The target is a YokE-like PH domain-containing protein from Brumimicrobium.

Target sequence: MLYLTSFKDKEVDKEINQAVGKPFNIKDIIFKKVGVIGSSRMEVIEYSKLFVSAMNKSKQAVQANIGLRPNGIVVVLNIRLSDYTWVIPYHYLSIFKTDLLVIHSQGEFLKLKINEDQNKKFIDKILKLKNEQVGGDYYG

Starting antibody Fv, with the heavy chain (HC) and light chain (LC) each numbered sequentially: VH: EVQLVESGGGLVQPGGSLRLSCAASGYGSSSGVINWVRQAPGKGLEWVGMISMYDGKTRYNQKFKDRFTISVDKSKNTLYLQMNSLRAEDTAVYYCARLNQRSPAEPFDYWGQGTLVTVSS VL: DIQMTQSPSSLSASVGDRVTITCRASKTIYYNLAWYQQKPGKAPKLLIYSADKLQSGVPSRFSGSGSGTDFTLTISSLQPEDFATYYCQQSFDDPYTFGQGTKVEIK

Computed backbone of the complex, before any changes:
Amino acid sequence: MLYLTSFKDKEVDKEINQAVGKPFNIKDIIFKKVGVIGSSRMEVIEYSKLFVSAMNKSKQAVQANIGLRPNGIVVVLNIRLSDYTWVIPYHYLSIFKTDLLVIHSQGEFLKLKINEDQNKKFIDKILKLKNEQVGGDYYG
Amino acid sequence: EVQLVESGGGLVQPGGSLRLSCAASGYGSSSGVINWVRQAPGKGLEWVGMISMYDGKTRYNQKFKDRFTISVDKSKNTLYLQMNSLRAEDTAVYYCARLNQRSPAEPFDYWGQGTLVTVSS
Amino acid sequence: DIQMTQSPSSLSASVGDRVTITCRASKTIYYNLAWYQQKPGKAPKLLIYSADKLQSGVPSRFSGSGSGTDFTLTISSLQPEDFATYYCQQSFDDPYTFGQGTKVEIK
């Protein structure tokens, strides 16, 4: 689900929290040692049909960042004066690291330009947390 | 469900001013993006602008920006359309309508019943 | 401003007819199109969003299609409650603009 999130809405927030859990608070970061909960911005290189309505509103390169949630991730797109949030529970998440970062969920995708080692480490953290929660051995 | 009720319409002379209200109620009404849309008698629909009920951010049809101001009173869960320097062509039914933030296509999923503004000498 | 042109401006049809209304944008709007129904003295009601997605609570006889510049609203079997004026609306660029409307009348 891709939401318009540049304008705050309590019902949208509730739906996002139901899907992937509430944002980590200061206690979670400190006492549960959650650590880094977000990536820096990465340029969107390719995108699937879900993003066409939003992406084509921008005449400039679109930046995205990934946020960590207890049960999945959020991918925030900055498009003109608007923010859109792609909400992905871990059980619908697939990530591939090629020369691009490829995020897949339910037949939709984004391809992002990896620009920093900290982003690479953050992606590895997401994959670890996904494997722990899904409870499956995805040998890969 | 969200309910939207417009008020403050009436008869005004050219060059006059009028402030319309849109009272929001129901589940989720204290947040979200509300639009003003107008319809001249027997004519189509025209977008005036939008405002966030939460933080007051606005976007305008530039046609109206010099004469019309959209604002919100969060404590009353009410938004306003301040209209100045009114002209005969501003005669219309004025609607408020909620933007659906669950779609990147941004459709208007709930509408009020409108309030009539008549600009006549 | 993106101009939205509807065809026809009005039509007469009988209950049970298949009705097709078209909407053309002056430039590509991709899938950023909605369709509304408006009955006399009433506010518009959302029918279709994202060009082809049915709004919750809207009967399945309504469908939308198209992308880019050319869009179609179809009513597969017209019912008595469907006699109304229909508007398309683009949300690709400010200002958001509407078509001039298509009035569907009883024959």
């Amino acid at each position: 689900m891709l939401y318009l999130t540049s304008f705050k809405d309590k019902e949208v927030d509730k739906e996002i929290n139901q899907a992937v859990g509430k944002p980590f608070n200061i206690k979670d970061i400190i006492f549960k040692k959650v650590g880094v909960i977000g990536s820096s911005r990465m340029e969107v290189i390719e995108y699937s049909k879900l993003f066409v309505s939003a992406m084509n509103k921008s005449k400039q390169a679109v930046q995205a960042n990934i946020g960590l949630r207890p049960n999945g991730i959020v991918v925030v797109l900055n498009i003109r004066l608007s923010d859109y949030t792609w909400v992905i529970p871990y059980h619908y998440l697939s990530i591939f690291k090629t020369d691009l970062l490829v995020i897949h969920s339910q037949g939709e995708f984004l391809k992002l330009k990896i620009n920093e080692d900290q982003n690479k480490k953050f992606i590895d953290k997401i994959l670890k947390l996904k494997n722990e929660q899904v409870g499956g051995d995805y040998y890969g | 469900e969200v309910q939207l009720v417009e008020s403050g319409g009436g008869l005004v002379q050219p060059g006059g001013s009028l402030r319309l209200s849109c009272a929001a109620s129901g589940y989720g009404s204290s947040s979200g993006v509300i639009n003003w849309v107008r319809q001249a008698p027997g004519k189509g629909l025209e977008w005036v602008g939008m405002i966030s009920m939460y933080d007051g951010k606005t976007r305008y049809n530039q046609k109206f920006k010099d004469r019309f101001t959209i604002s919100v009173d969060k404590s009353k869960n009410t938004l306003y359309l301040q209209m100045n320097s009114l002209r005969a062509e501003d005669t219309a039914v004025y609607y408020c309508a909620r933007l659906n933030q669950r779609s990147p296509a941004e459709p208007f999923d709930y509408w009020g019943q409108g309030t009539l503004v008549t600009v006549s000498s | 401003d993106i101009q939205m042109t509807q065809s026809p401006s009005s039509l007469s049809a009988s209950v049970g007819d298949r009705v097709t209304i078209t909407c053309r944008a002056s430039k590509t709007i991709y899938y950023n199109l909605a369709w509304y129904q408006q009955k006399p003295g009433k506010a518009p009601k959302l029918l279709i969003y994202s060009a082809d997605k049915l709004q919750s609570g809207v009967p399945s006889r309504f469908s939308g299609s198209g992308s880019g510049t050319d869009f179609t609203l179809t009513i597969s079997s017209l019912q008595p409650e469907d006699f109304a004026t229909y508007y398309c609306q683009q949300s690709f660029d400010d200002p958001y603009t509407f078509g001039q409307g298509t009035k569907v009348e009883i024959k």

All structures and effects on binding described here are computed predictions, not laboratory measurements.

Say we engineer HC Gln101Glu + HC Pro104Asp into the starting design, our first parent. Is the prediction a gain, a loss, or no real change in binding?

A large loss. In the parent's CDR-H3, HC Gln101 hydrogen-bonds to the backbone of target Leu4 and Phe7. HC Pro104 rests against target Leu2, Ser53 and Tyr84, and its backbone bonds to target Lys57. The variant cannot be placed reliably on the target. Burying negative charges among backbone and largely nonpolar groups may be costly, but neither mutation can be blamed alone.

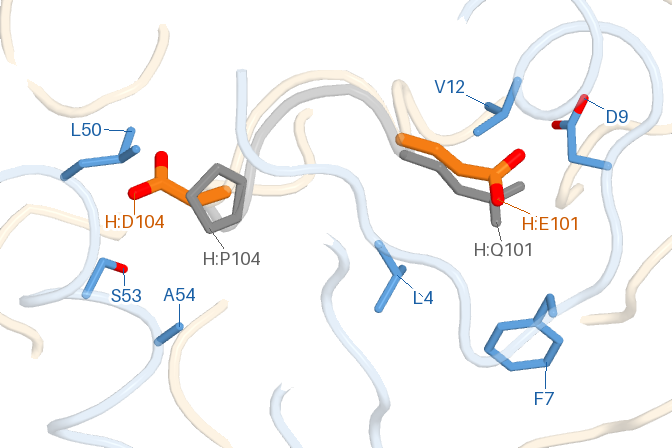
HC Gln101Glu + HC Pro104Asp near target Leu4, Phe7 and Ser53, with old side chains gray, new ones orange and target residues blue. In every panel, a dashed line is a polar contact in that particular model; the text goes by what most predictions agree on, which may be fewer bonds.

Say whether HC Gln101Arg + LC Asn32Asp hurts or helps predicted binding.

It hurts. HC Arg101 adds a salt bridge to target Asp9 but gives up glutamine's backbone pairing and packing with target Leu4. In CDR-L1, LC Asn32 lies against target Ser53 and bonds to its backbone, whereas aspartate only bonds to the side chain. The backbone bond from LC Ser91 to target Lys57 also disappears. The new charge pair apparently cannot repay these losses.

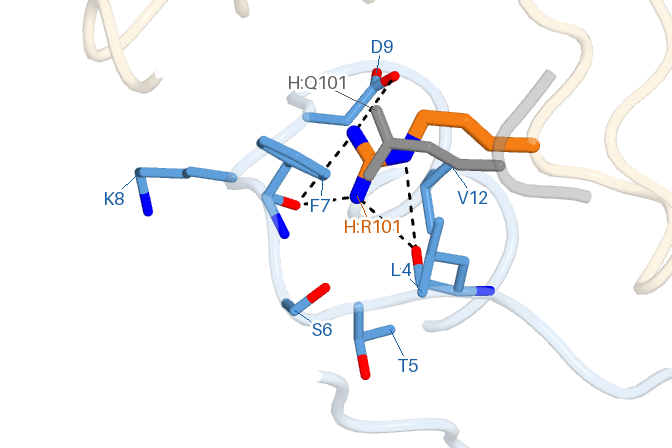
HC Gln101Arg beside target Leu4, Phe7 and Asp9.

Is the HC Pro104Phe variant predicted to bind the target more strongly?

No, it is predicted to bind more weakly. The ring keeps target Leu2 and Tyr84 and reaches target Leu50, Phe51 and Ala54, but proline's contact with target Ser53 and backbone bond to target Lys57 are gone. LC Asn32 also loses target Ser53. The extra bulk seems to gain hydrophobic contact at the expense of the surrounding fit.

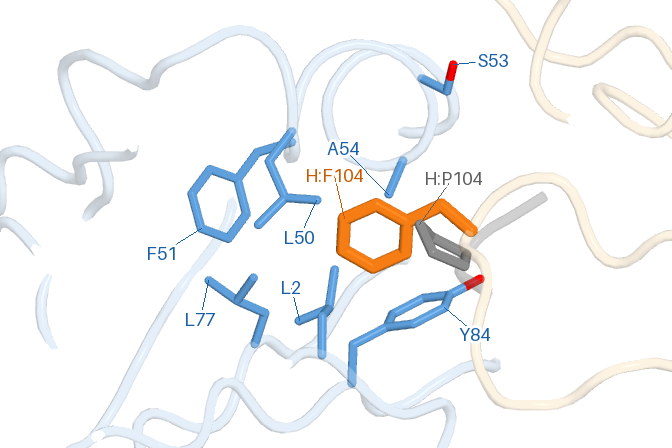
HC Pro104Phe among target Leu2, Leu50, Phe51 and Tyr84.

Can you tell whether LC Tyr31Trp improves or worsens modelled binding?

It worsens it greatly. LC Tyr31, in CDR-L1, lies against target Lys49 and Val52 on a helix. With tryptophan, no dependable arrangement of the complex emerges, so it is only a guess that the larger ring does not fit.

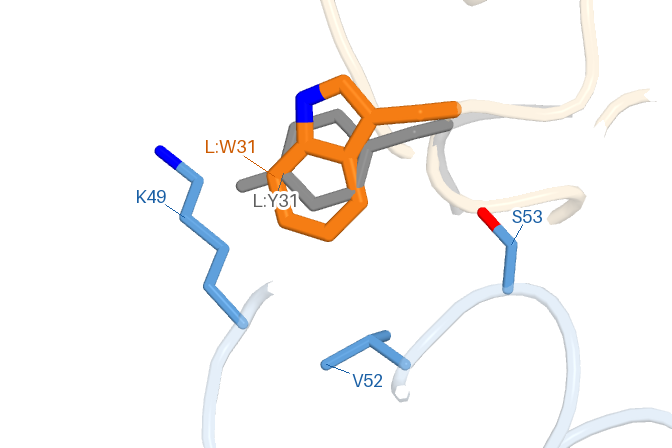
LC Tyr31Trp next to target Lys49, Val52 and Ser53.

Is the HC Arg102Lys + LC Phe92Met variant a weaker or stronger partner for the target?

Stronger, by prediction, and it becomes the parent. In CDR-H3, HC Arg102 forms a salt bridge with target Glu15. Lysine bridges both target Glu11 and Glu15, keeping target Tyr3 while leaving target Val12. In CDR-L3, LC Met92 covers target Asn56 and Lys57 as phenylalanine does. Better charge pairing with the acidic helix is a plausible cause, although this round does not separate the mutations.

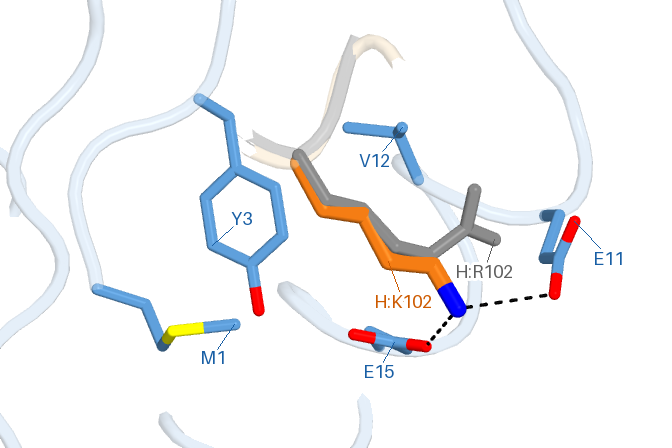
HC Arg102Lys with target Tyr3, Glu11 and Glu15.

Say we put HC Pro104Phe into this new parent. Gain, loss, or no real change in computed binding?

A large loss. Proline here still touches target Leu2, Ser53 and Tyr84 and bonds to target Lys57, while the variant has no trustworthy placement. A setback in both backgrounds suggests that this site suits proline's compact, rigid ring.

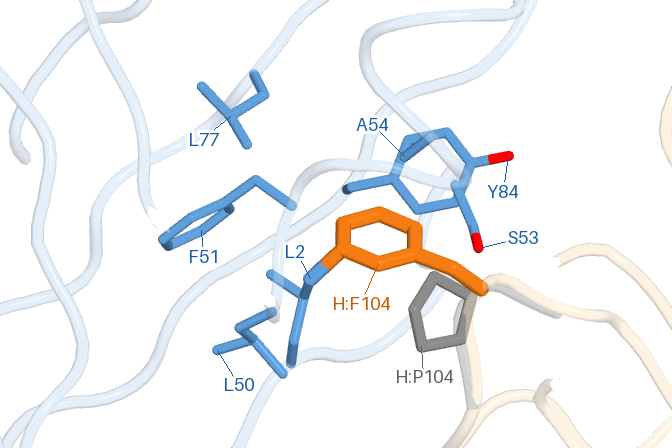
HC Pro104Phe near target Leu2, Ser53 and Tyr84.

Say whether HC Gly32Tyr + HC Ala105Leu is expected to hurt or help binding.

It hurts badly. HC Gly32, in CDR-H1, just brushes target Lys8 and Asp9, and tyrosine finds no lasting contact. At HC 105 in CDR-H3, leucine only grazes target Ser53, as alanine does. HC Met50 gains target Phe7, but HC Pro104 loses its packing on target Ser53, and LC Asn32 loses a hydrogen bond to it. Added bulk at either site may displace neighbouring loops.

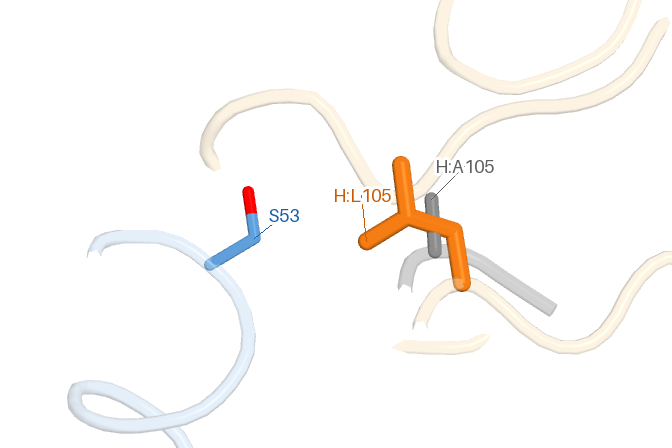
HC Ala105Leu beside target Ser53.

Is the LC Asn32Asp variant predicted to bind more strongly?

No, the prediction is far weaker binding. In this parent, LC Asn32 nestles against target Ser53 and bonds to both its backbone and its side chain. The variant yields no reliable complex to inspect. Aspartate has nearly the same shape but is charged and cannot donate a side-chain hydrogen bond, which probably matters here.

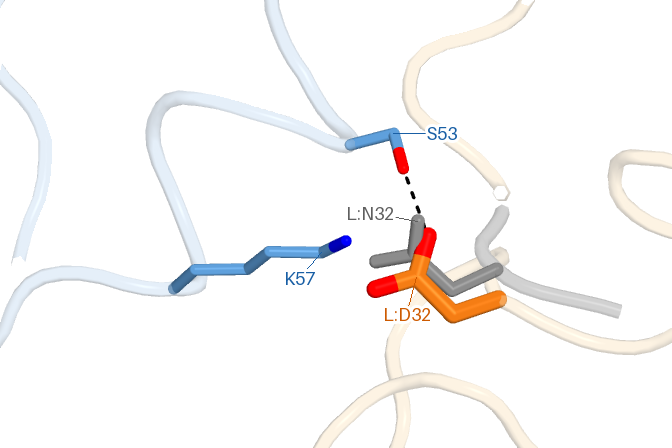
LC Asn32Asp with target Ser53 and Lys57.

Can you tell whether HC Lys57Arg + LC Tyr31Lys improves or worsens predicted binding?

It improves it, and both mutations are carried forward. In CDR-H2, HC Lys57 hardly reaches target Phe7, whereas arginine lies against it and bonds to the backbone of target Ser6. LC Lys31 gives up tyrosine's contacts with target Lys49 and Val52 and merely skims target Ser53. Elsewhere, HC Ser31 gains target Lys8, and HC Lys102 loses its packing on target Glu11. The contacts point toward the arginine, but it is not tested alone.

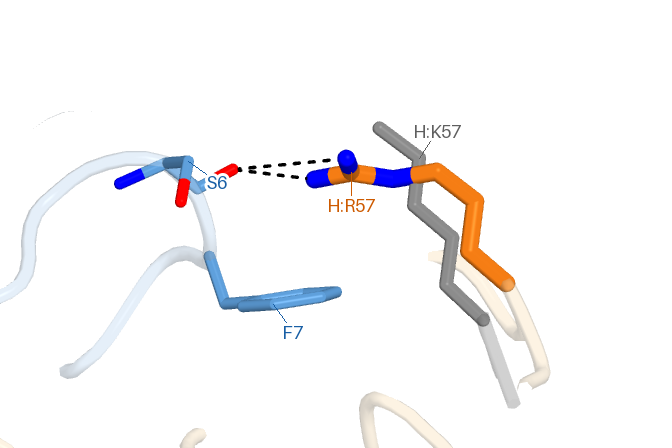
HC Lys57Arg beside target Ser6 and Phe7.

Is the HC Ala105Ser variant a weaker or stronger partner in the prediction?

Apparently neither, so the parent stays. Both small side chains make only glancing contact with target Ser53, and the added hydroxyl finds no bonding partner on the target.

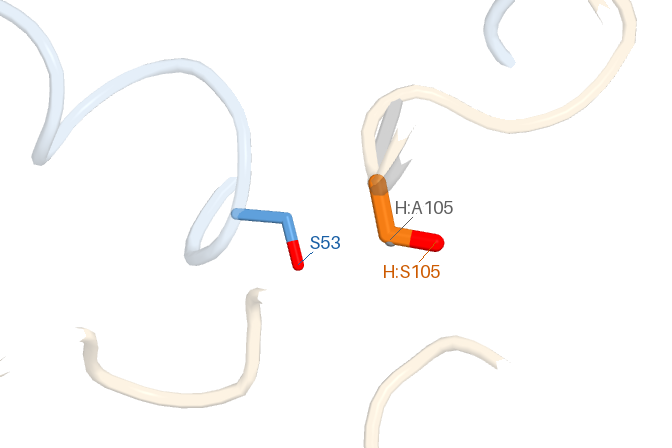
HC Ala105Ser next to target Ser53.

Say we engineer HC Tyr27Asp + HC Ser30Trp into the binder. Gain, loss, or no real change in modelled binding?

A loss. In CDR-H1, HC Tyr27 leans on target Glu11 and HC Ser30 bonds to target Lys10, and neither replacement holds a contact. HC Ser31 also slips off target Lys8 and Asp9, though HC Lys102 regains its packing on target Glu11. Aspartate may be repelled by that glutamate, and tryptophan may be too large for serine's place.

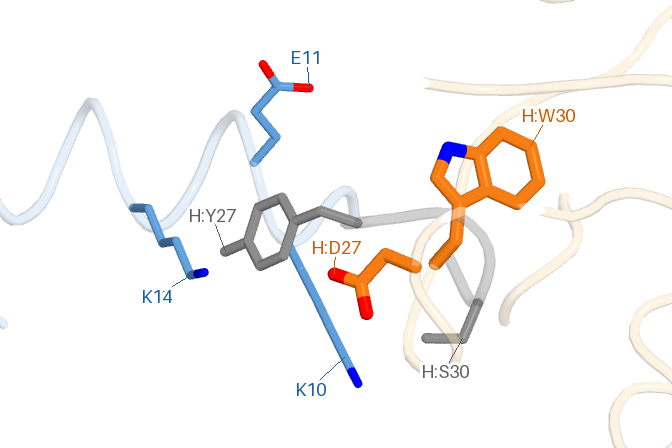
HC Tyr27Asp + HC Ser30Trp near target Lys10, Glu11 and Lys14.

Say whether LC Lys31Leu hurts or helps predicted binding.

It helps, and this variant becomes the parent. Where lysine only skims target Ser53, leucine settles against target Lys49 and Val52. LC Asp52 gains a salt bridge to target Lys49, and HC Lys102 again packs against target Glu11. A medium-sized nonpolar side chain seems to recover the contacts of the original tyrosine while removing a positive charge near target Lys49.

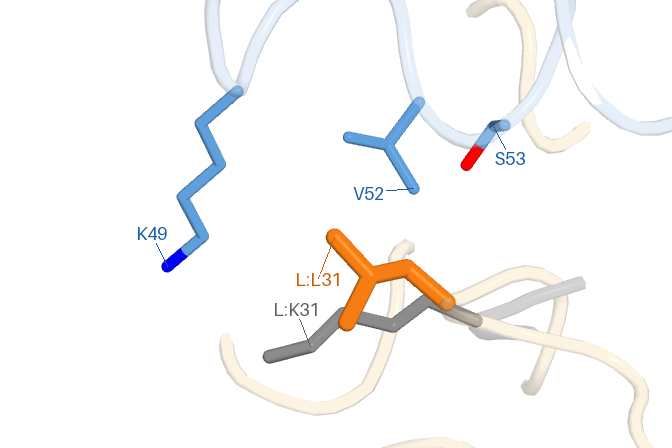
LC Lys31Leu with target Lys49, Val52 and Ser53.

Is the LC Asn32Asp + LC Pro95Ser variant predicted to bind more strongly?

No, more weakly. LC Asp32 gains a salt bridge to target Lys57 but loses asparagine's bond to the backbone of target Ser53. LC 95, in CDR-L3, has no persistent contact before or after. HC Arg59 picks up target Phe7 and Ser82, yet HC Pro104 loses its bond to target Lys57, LC Leu31 leaves target Val52, and LC Asp52 loses its salt bridge. This fits a need for the amide at LC 32, though removing the proline may contribute.

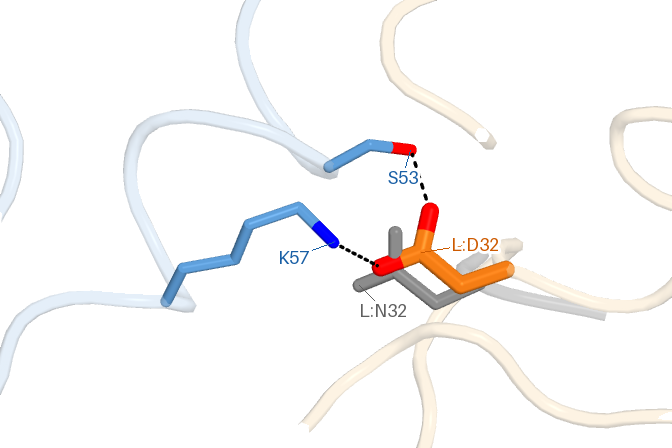
LC Asn32Asp beside target Ser53 and Lys57.

Can you tell whether HC Arg98Leu + HC Ser103Val improves or worsens computed binding?

It worsens it sharply. In CDR-H3, HC Arg98 forms a salt bridge with target Glu11 and HC Ser103 lightly touches target Leu2. Neither replacement engages the target consistently. CDR-H1 suffers too, as HC Ser30 loses target Lys10, and HC Ser31 and HC Gly32 lose target Lys8. The arginine may support that loop as well as pairing charges, but the valine's share is unknown.

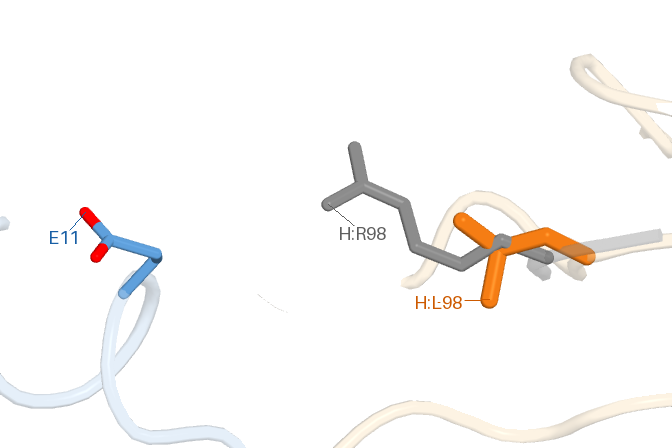
HC Arg98Leu near target Glu11.

Is the HC Arg57Lys + LC Met92Phe variant a weaker or stronger partner for the target?

Weaker, by prediction. Both mutations restore starting residues. HC Lys57 lacks arginine's bond to target Ser6 and its contact with target Phe7, while either residue at LC 92 covers target Asn56 and Lys57. This again suggests that the arginine matters, without excluding a role for methionine.

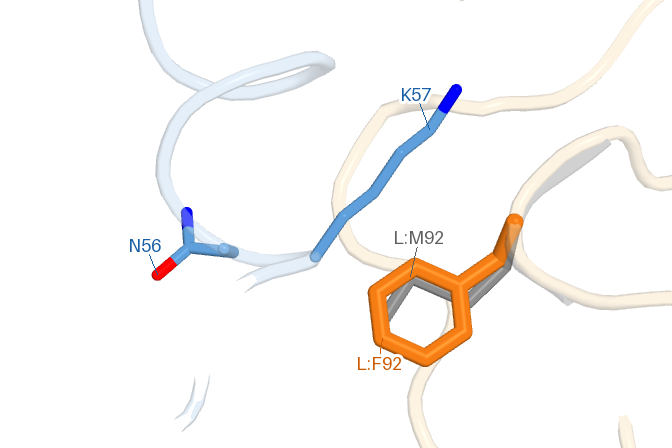
LC Met92Phe with target Asn56 and Lys57.

The best design carries HC Lys57Arg + HC Arg102Lys + LC Tyr31Leu + LC Phe92Met. It is predicted to bind far better than the start, with a confidently modelled interface.

Its sequence: VH: EVQLVESGGGLVQPGGSLRLSCAASGYGSSSGVINWVRQAPGKGLEWVGMISMYDGRTRYNQKFKDRFTISVDKSKNTLYLQMNSLRAEDTAVYYCARLNQKSPAEPFDYWGQGTLVTVSS VL: DIQMTQSPSSLSASVGDRVTITCRASKTIYLNLAWYQQKPGKAPKLLIYSADKLQSGVPSRFSGSGSGTDFTLTISSLQPEDFATYYCQQSMDDPYTFGQGTKVEIK

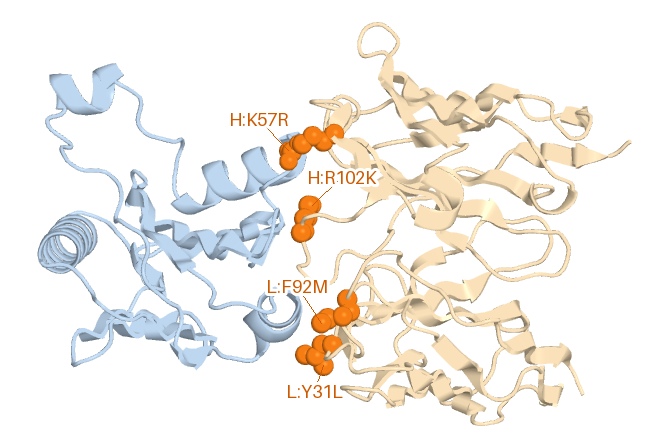
The whole final complex, with the target pale blue, the binder pale orange and side chains that differ from the start as orange spheres.

The predictions favor a binder built around CDR-H3. HC Gln101 pairs with the target strand at Leu4, compact HC Pro104 fits among target Leu2, Ser53 and Tyr84, and HC Glu106 meets target Lys57. Positive side chains, HC Arg98 and HC Lys102, suit the target helix bearing Glu11 and Glu15. Arginine at HC 57 appears to suit target Ser6 and Phe7, while small residues at HC 30 to 32 follow target Lys8 to Lys10.

On the light chain, they favor a moderate nonpolar residue at LC 31 against target Lys49 and Val52, and asparagine at LC 32 for target Ser53, with methionine at LC 92 at least acceptable. They disfavor aspartate at LC 32, tryptophan at LC 31 and phenylalanine at HC 104. On the evidence of paired mutations only, they also disfavor new acids at HC 101 and 104 and bulk in place of the small loop residues. A new salt bridge or hydrophobic contact seems a poor trade when it costs the existing backbone hydrogen bonds.